Interviewer: The target is a thioesterase domain-containing protein from Alphaproteobacteria: MPSAQPDPAGPRVRASGCQQMVGFRIDLSHADGHARCHLDIGAQHLNSQDVLHGGIIAMVMDVACGNAASAYFDRQEHPPVVTVSLNTNYLAAVDRGRVTGIGRVTGGGRKLAYVNGELLHEDGTLIATATGVFKRHRLVR

The starting antibody Fv is: VH: EVQLQESGPSLVKPSQTLSLTCSVTGDSISSGLWSWIRKFPGNKLEYMGYIDLSGYTDYHPSLKSRISITRDTSKNQYYLQLNSVTTEDTATYYCARGGAFYWGQGTSVTVSS VL: DIVLTQSPATLSVTPGDSVSLSCRASQSVGIFLHWYQQKSHESPRLLIKYASVLQSGIPSRFSGSGSGTDFTLSINSVETEDFGMYFCQQGDDYPRTFGGGTKLEIK

Modelled complex:
Amino acid sequence: MPSAQPDPAGPRVRASGCQQMVGFRIDLSHADGHARCHLDIGAQHLNSQDVLHGGIIAMVMDVACGNAASAYFDRQEHPPVVTVSLNTNYLAAVDRGRVTGIGRVTGGGRKLAYVNGELLHEDGTLIATATGVFKRHRLVR
Amino acid sequence: EVQLQESGPSLVKPSQTLSLTCSVTGDSISSGLWSWIRKFPGNKLEYMGYIDLSGYTDYHPSLKSRISITRDTSKNQYYLQLNSVTTEDTATYYCARGGAFYWGQGTSVTVSS
Amino acid sequence: DIVLTQSPATLSVTPGDSVSLSCRASQSVGIFLHWYQQKSHESPRLLIKYASVLQSGIPSRFSGSGSGTDFTLSINSVETEDFGMYFCQQGDDYPRTFGGGTKLEIK
């Protein structure tokens, strides 16, 4: 089973169905302000060649990039965002260990954010890169 | 093949700043995760910290007030600065790729008057 | 900090002996426990990653087992080139930490 979300002291926030199924962790605690998504690779994440599935790679980066865009739009409210595009380049195969998607906003305005993503293995391997466009969901202000 | 080579002074006086360079060949330091580790006399190893592809750094809590890890991607080098050294900082210093998966050759540093 | 306790501190053996080195963590590190060898005048090299995965290029006489808090590095039929220091390292939580080492020496 994937590990539970760490949150020993705060209010309980229910993990989404996707997060529960896949087991990634969202991490907004870093001082650089970039969003991170961590995944401990298990057998359920591997493709038929026993390497980390390209769809899981894309999802981890989508989560990291989307959270970066959400924080860019409003650091306090973290409004929901939708993915408009995510273009992923796959650079290396991995099959175990901890990977981290890192998302950072490179530009944007009130409605759109442009985000770069990287997926880094803990051994130093750069697994994939991404570029994406995220749209702020409408919130009544 | 990725190769890491440490360089810097072998002797530093107490209260000075220790500055070391890691030169990397065979891979770009603008991707990946790049660490400093040291080994004290008596074979004790300490993970000092790292810099990742985004430029984020994280440091051992005991060193946080006096350590800095930086990089120059145009030279494919990353650096360790350790301020206000004492004789207890005498060690062999290693750069490493990843958490500690691939190690450089190491450079001995003695802190003494 | 997660403390890793290695035992024994020194292990004296004759080539051909089979040995086991212990690493105990002060709290669970899951499978994020790695083993390194350091021979005299050399840098550490990775032997075993993720408790049990043999690193490419490492002889099959080396093996690792364990999860959580108790880990073992085994060397089947020690060779003269195996003498040196052995370290465990946890990569589960910050700060990353090393054990105190086991010296494998000739009897």

Designer: Every structure and every change in binding here is a prediction, not a measurement.

Interviewer: Numbering each chain sequentially, with H: for heavy, L: for light and no prefix for the target, what does H:D52T do?

Designer: H:D52, in CDR-H2, forms a salt bridge with R36 on a target strand. The swap brings a large predicted loss, and the antibody no longer docks convincingly. Threonine is neutral, so the likely cause is the missing negative partner for that arginine. The starting design remains the template, the best so far, on which each candidate is built.

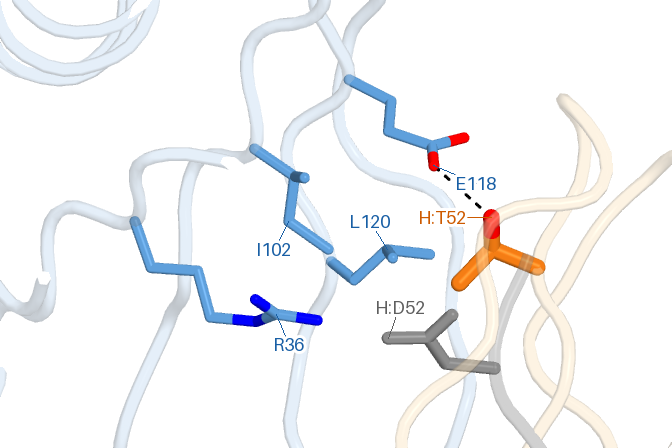
H:D52T near R36, I102, E118 and L120, with the old side chain gray, the new one orange and target residues blue. Only one of the repeated predictions is pictured each time, with dashes for its possible hydrogen bonds; the text follows the consensus of the predictions, so the two can differ.

Interviewer: What about H:R97L together with H:Y102R?

Designer: Both lie in CDR-H3. H:R97 rests against G124 and hydrogen bonds to its backbone, while H:Y102 grazes D123. Computed binding goes down sharply, with no reliable placement on the target. Leucine's side chain cannot supply that hydrogen bond, but either swap could be responsible.

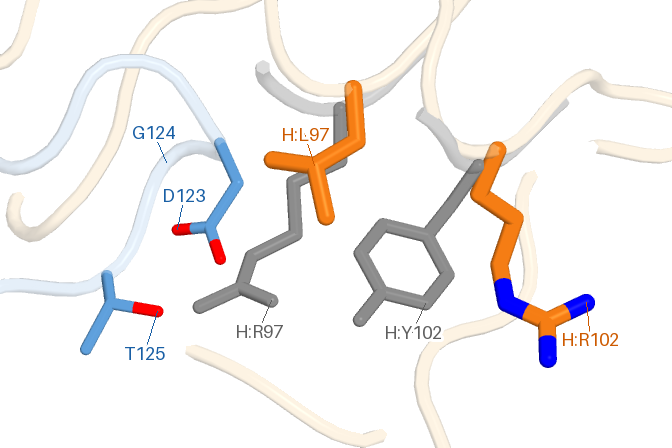
H:R97L and H:Y102R overlaid on the template's pose, beside D123, G124 and T125.

Interviewer: How does H:G99L fare in the same loop?

Designer: H:G99 makes a backbone-to-backbone hydrogen bond with E122. This is a predicted gain, and the candidate becomes the template. Leucine keeps the bond, and H:L33 and H:F101 now lie against E122, although H:Y56 loses a hydrogen bond to target H30. Leucine adds no contact of its own, so it may help by making the loop less flexible.

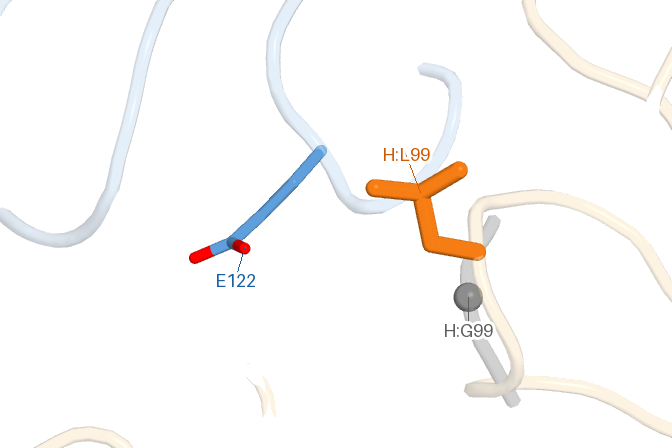
H:G99L beside target E122.

Interviewer: And next door, H:G98D?

Designer: H:G98 brushes E122, D123 and G124. The predicted loss is large, and the complex has no dependable arrangement. Aspartate probably crowds a tight spot while bringing negative charge toward two acidic residues.

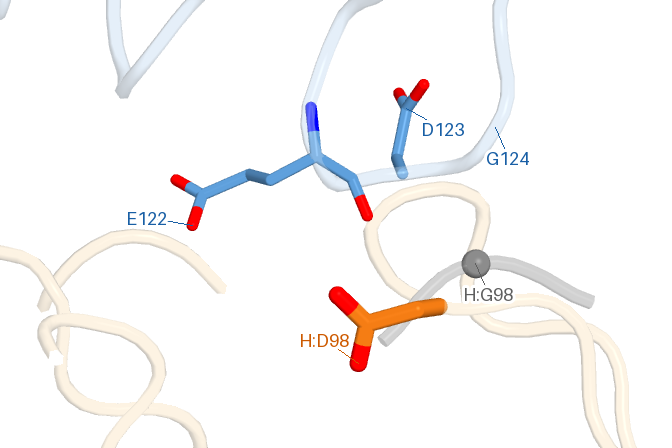
H:G98D overlaid on the template's pose, with E122, D123 and G124.

Interviewer: What happens with the neutral counterpart, H:G98N?

Designer: It replaces the same glycine beside the same target loop. Computed binding again falls steeply, and the docking is uncertain. Charge alone therefore cannot explain both candidates. More likely, this position needs glycine's small size or backbone freedom.

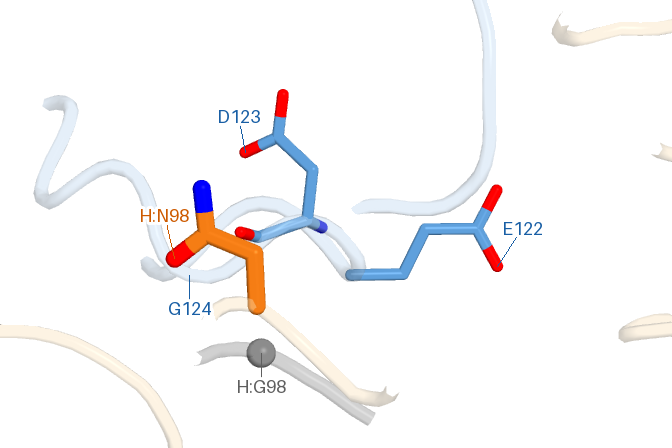
H:G98N with E122, D123 and G124.

Interviewer: On the light chain, what comes of L:D93L?

Designer: L:D93, in CDR-L3, has no lasting contact with the target. Computed binding goes up, so the swap joins the template. Leucine has no lasting contact either, which leaves the gain unexplained.

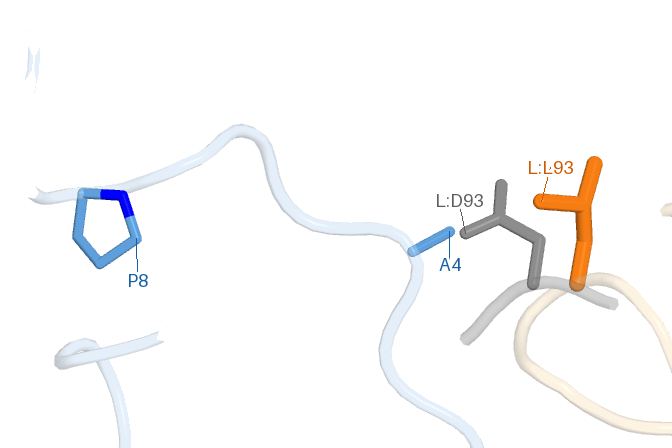
L:D93L with target A4 and P8.

Interviewer: What about nearby L:G91S?

Designer: L:G91 lightly touches R98 and E122. The result is a large predicted loss. Serine keeps those faint contacts, while H:R97 gains a hydrogen bond to the G124 backbone and L:Y50 meets target H121. These contacts do not account for the loss, though the loop may need glycine's flexibility.

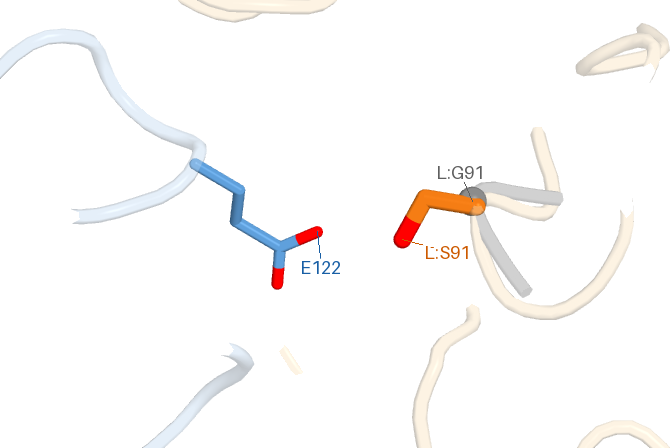
L:G91S beside E122.

Interviewer: How does L:Y50K compare with the template?

Designer: L:Y50, in CDR-L2, lies against R96, G97 and E122 and hydrogen bonds to E122. Computed binding drops a long way, leaving no trustworthy model of the complex. Lysine could in principle pair with E122, but it lacks the broad ring and brings positive charge near R96, either of which may matter.

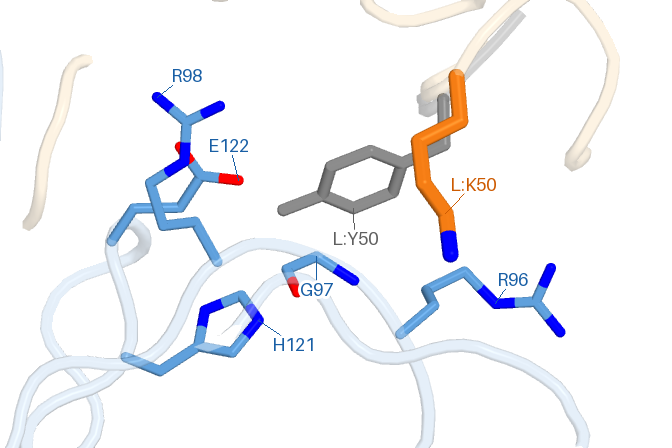
L:Y50K overlaid on the template's pose, among R96, G97, R98, H121 and E122.

Interviewer: What does combining H:S54T with L:R96P do?

Designer: H:S54, in CDR-H2, only skims D32, H34 and R36 in this template. L:R96, in CDR-L3, sits close to the target's R98, another positive charge. The pair gives a predicted gain, and both swaps are carried forward. Threonine settles against I102, while proline makes no steady contact. An extra methyl group on a hydrophobic neighbor and relief of charge repulsion are both plausible reasons, but their shares cannot be separated.

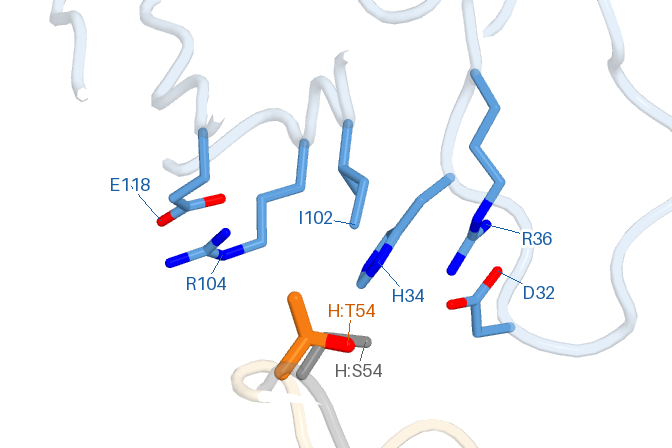
H:S54T with D32, H34, R36, I102, R104 and E118.

Interviewer: And H:Y56D?

Designer: In the current template, this CDR-H2 tyrosine leans on target H30 and D32 and once more hydrogen bonds to H30. A large predicted loss follows, with no clear docking position. Aspartate removes the ring's surface and probably repels D32.

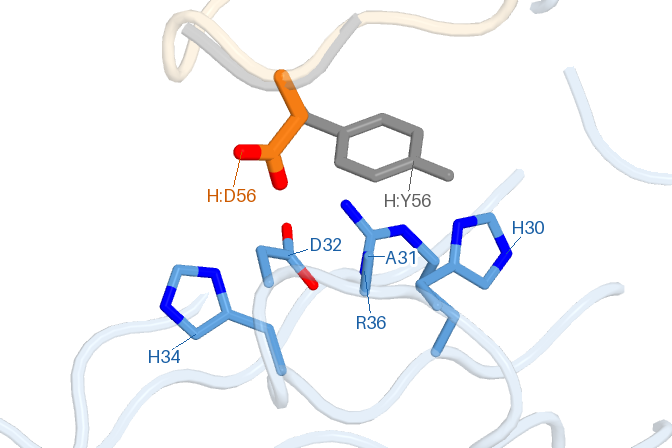
H:Y56D overlaid on the template's pose, near H30, A31, D32, H34 and R36.

Interviewer: What if H:L99G restores the original glycine?

Designer: H:L99 holds the backbone hydrogen bond to E122. Computed binding goes down heavily, and the antibody's placement becomes unreliable. Glycine makes that same bond in the starting design, so the bond itself does not require leucine. Both directions of this swap fit the idea that leucine steadies the loop.

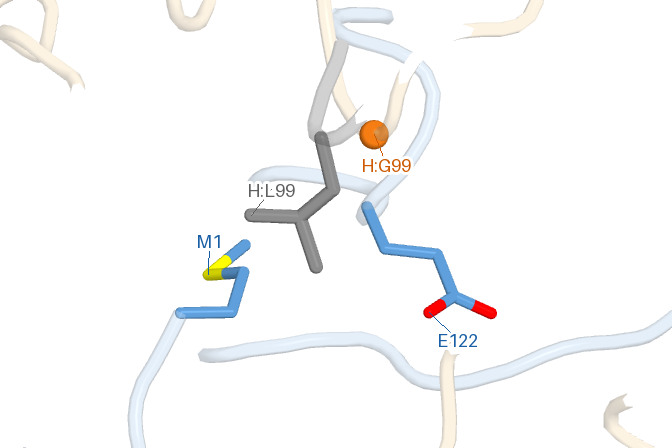
H:L99G overlaid on the template's pose, with M1 and E122.

Interviewer: What is the effect of L:D92Q?

Designer: L:D92, in CDR-L3, has a salt bridge and a backbone hydrogen bond with R98, but also sits near the negative D40. Computed binding is essentially unchanged, and the template keeps aspartate. Glutamine retains the backbone bond and replaces the salt bridge with a hydrogen bond. Weaker attraction to R98 may be offset by less repulsion from D40.

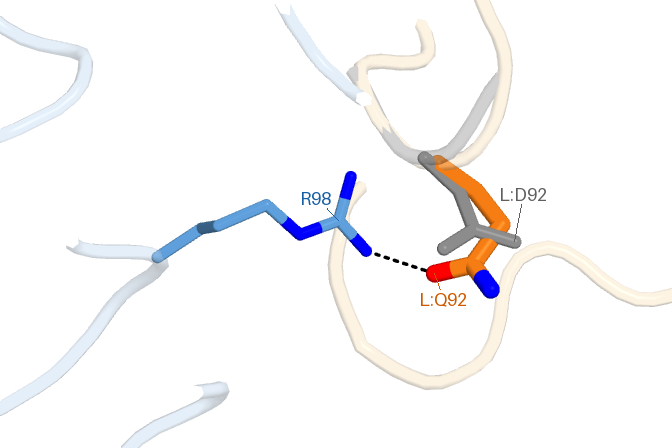
L:D92Q beside R98.

Interviewer: How about H:G32P with H:Y50W?

Designer: H:G32, in CDR-H1, just reaches L120 and G124. H:Y50, in CDR-H2, rests on M1 and hydrogen bonds to its backbone. Together the swaps produce a large predicted loss. Proline presses against L120, G124, T125 and L126, while tryptophan stays on M1 without the hydrogen bond. H:L33 picks up E122 and H:T54 picks up R104, but H:S31 leaves L126 and H:L33 leaves L120. The added bulk may displace useful packing, though neither swap can be blamed alone.

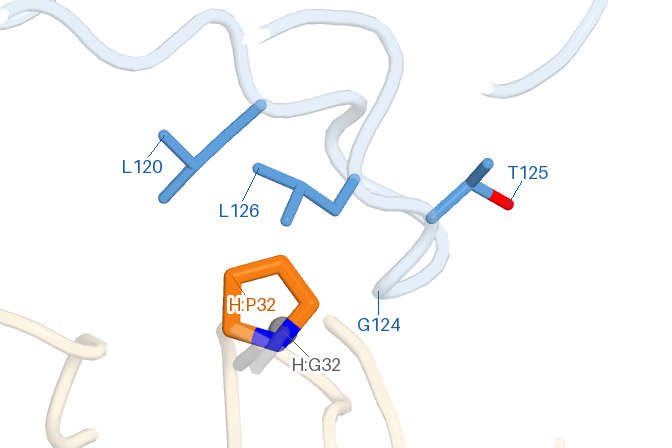
H:G32P with L120, G124, T125 and L126.

Interviewer: What follows from H:D52K plus H:R97N?

Designer: H:D52 still pairs with R36, and H:R97 lies against G124. Computed binding falls far below the template's, and no convincing complex emerges. Lysine would face R36 with a like charge. That fits the earlier threonine result in suggesting a need for an acid here, although H:R97N may contribute too.

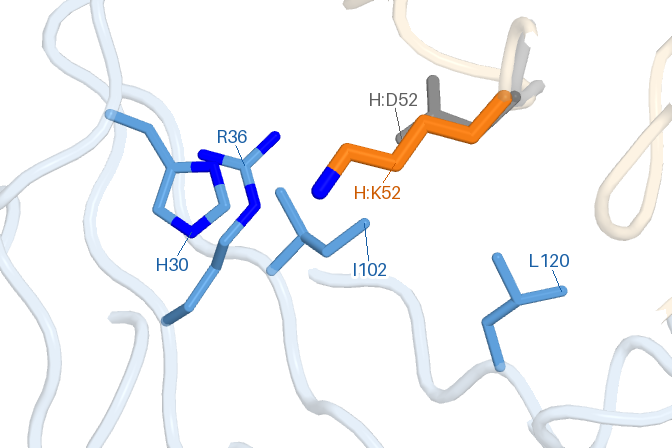
H:D52K overlaid on the template's pose, near H30, R36, I102 and L120.

Interviewer: What does L:V53Q change?

Designer: L:V53, in CDR-L2, sits against target R96. Predicted binding stays about level, so valine remains in the template. Glutamine hydrogen bonds to D95 instead, apparently trading one contact for another of similar worth.

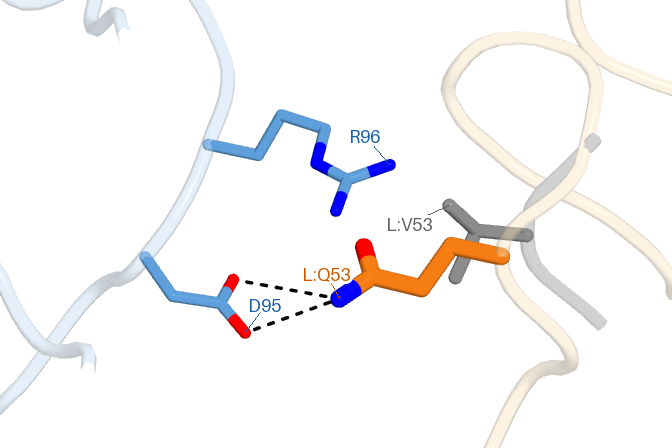
L:V53Q with target D95 and R96.

Interviewer: And H:L33T combined with H:Y56G?

Designer: H:L33, in CDR-H1, nestles against M1 and L120, while H:Y56 contacts D32 and H30, with a hydrogen bond to the latter. The predicted loss is large, and the binding arrangement is unresolved. Both swaps shrink side chains that cover the target, so lost packing is the likely reason, with each one's part unknown.

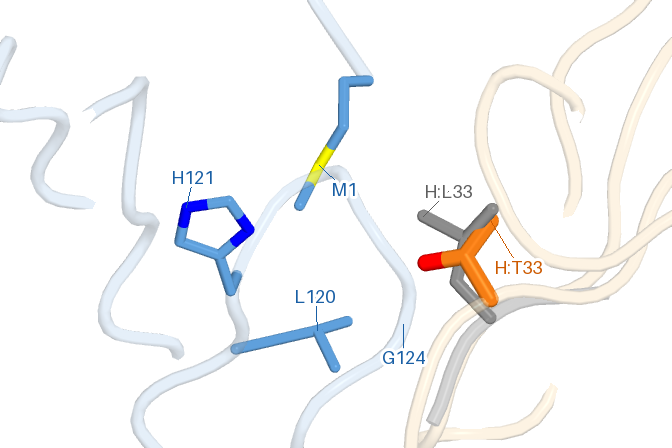
H:L33T overlaid on the template's pose, with M1, L120, H121 and G124.

Interviewer: Which design comes out best overall?

Designer: The template carrying H:S54T, H:G99L, L:D93L and L:R96P, which shows a large predicted gain over the start and a confidently modelled interface: VH: EVQLQESGPSLVKPSQTLSLTCSVTGDSISSGLWSWIRKFPGNKLEYMGYIDLTGYTDYHPSLKSRISITRDTSKNQYYLQLNSVTTEDTATYYCARGLAFYWGQGTSVTVSS VL: DIVLTQSPATLSVTPGDSVSLSCRASQSVGIFLHWYQQKSHESPRLLIKYASVLQSGIPSRFSGSGSGTDFTLSINSVETEDFGMYFCQQGDLYPPTFGGGTKLEIK

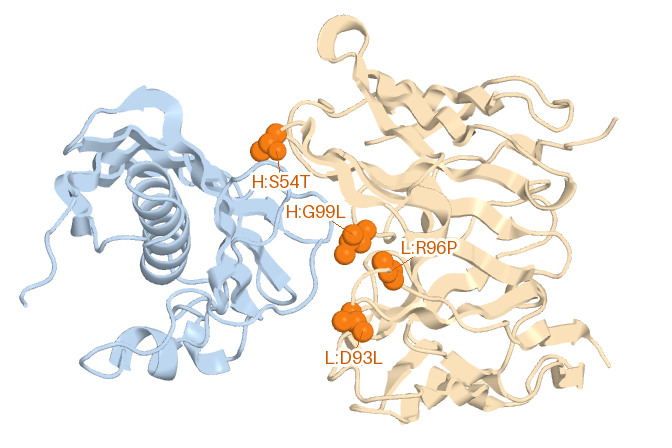
The whole final complex, with the target pale blue, the binder pale orange and the side chains that differ from the start as orange spheres.

Interviewer: What does this target want from a binder?

Designer: The predictions favor a close fit between CDR-H3 and the target loop from E122 to G124. That means glycine at H:98 and leucine rather than glycine at H:99, whose backbone bonds to E122, with H:R97 and H:F101 packed alongside. They also favor an acid at H:52 facing R36, and tyrosines at H:56 and L:50, each offering both a ring surface and a hydrogen bond. Hydrophobic H:L33 and H:L53 cover L120, H:T54 meets I102, and L:F32 lies across D40, G97, R98 and E122, though no candidate isolates their contributions.

Near R98, the predictions prefer glycine to serine at L:91 and leucine to aspartate at L:93, for reasons the contacts do not reveal. Proline in place of L:R96 is favored together with H:S54T. There is some latitude at L:92 and L:53, where glutamine does about as well.

The things to avoid are removing the charge that pairs with R36, replacing the contact tyrosines with charged residues, and adding side chains at H:98 or L:91. Extra contacts alone are a poor guide, since a candidate can gain them while its computed binding goes down.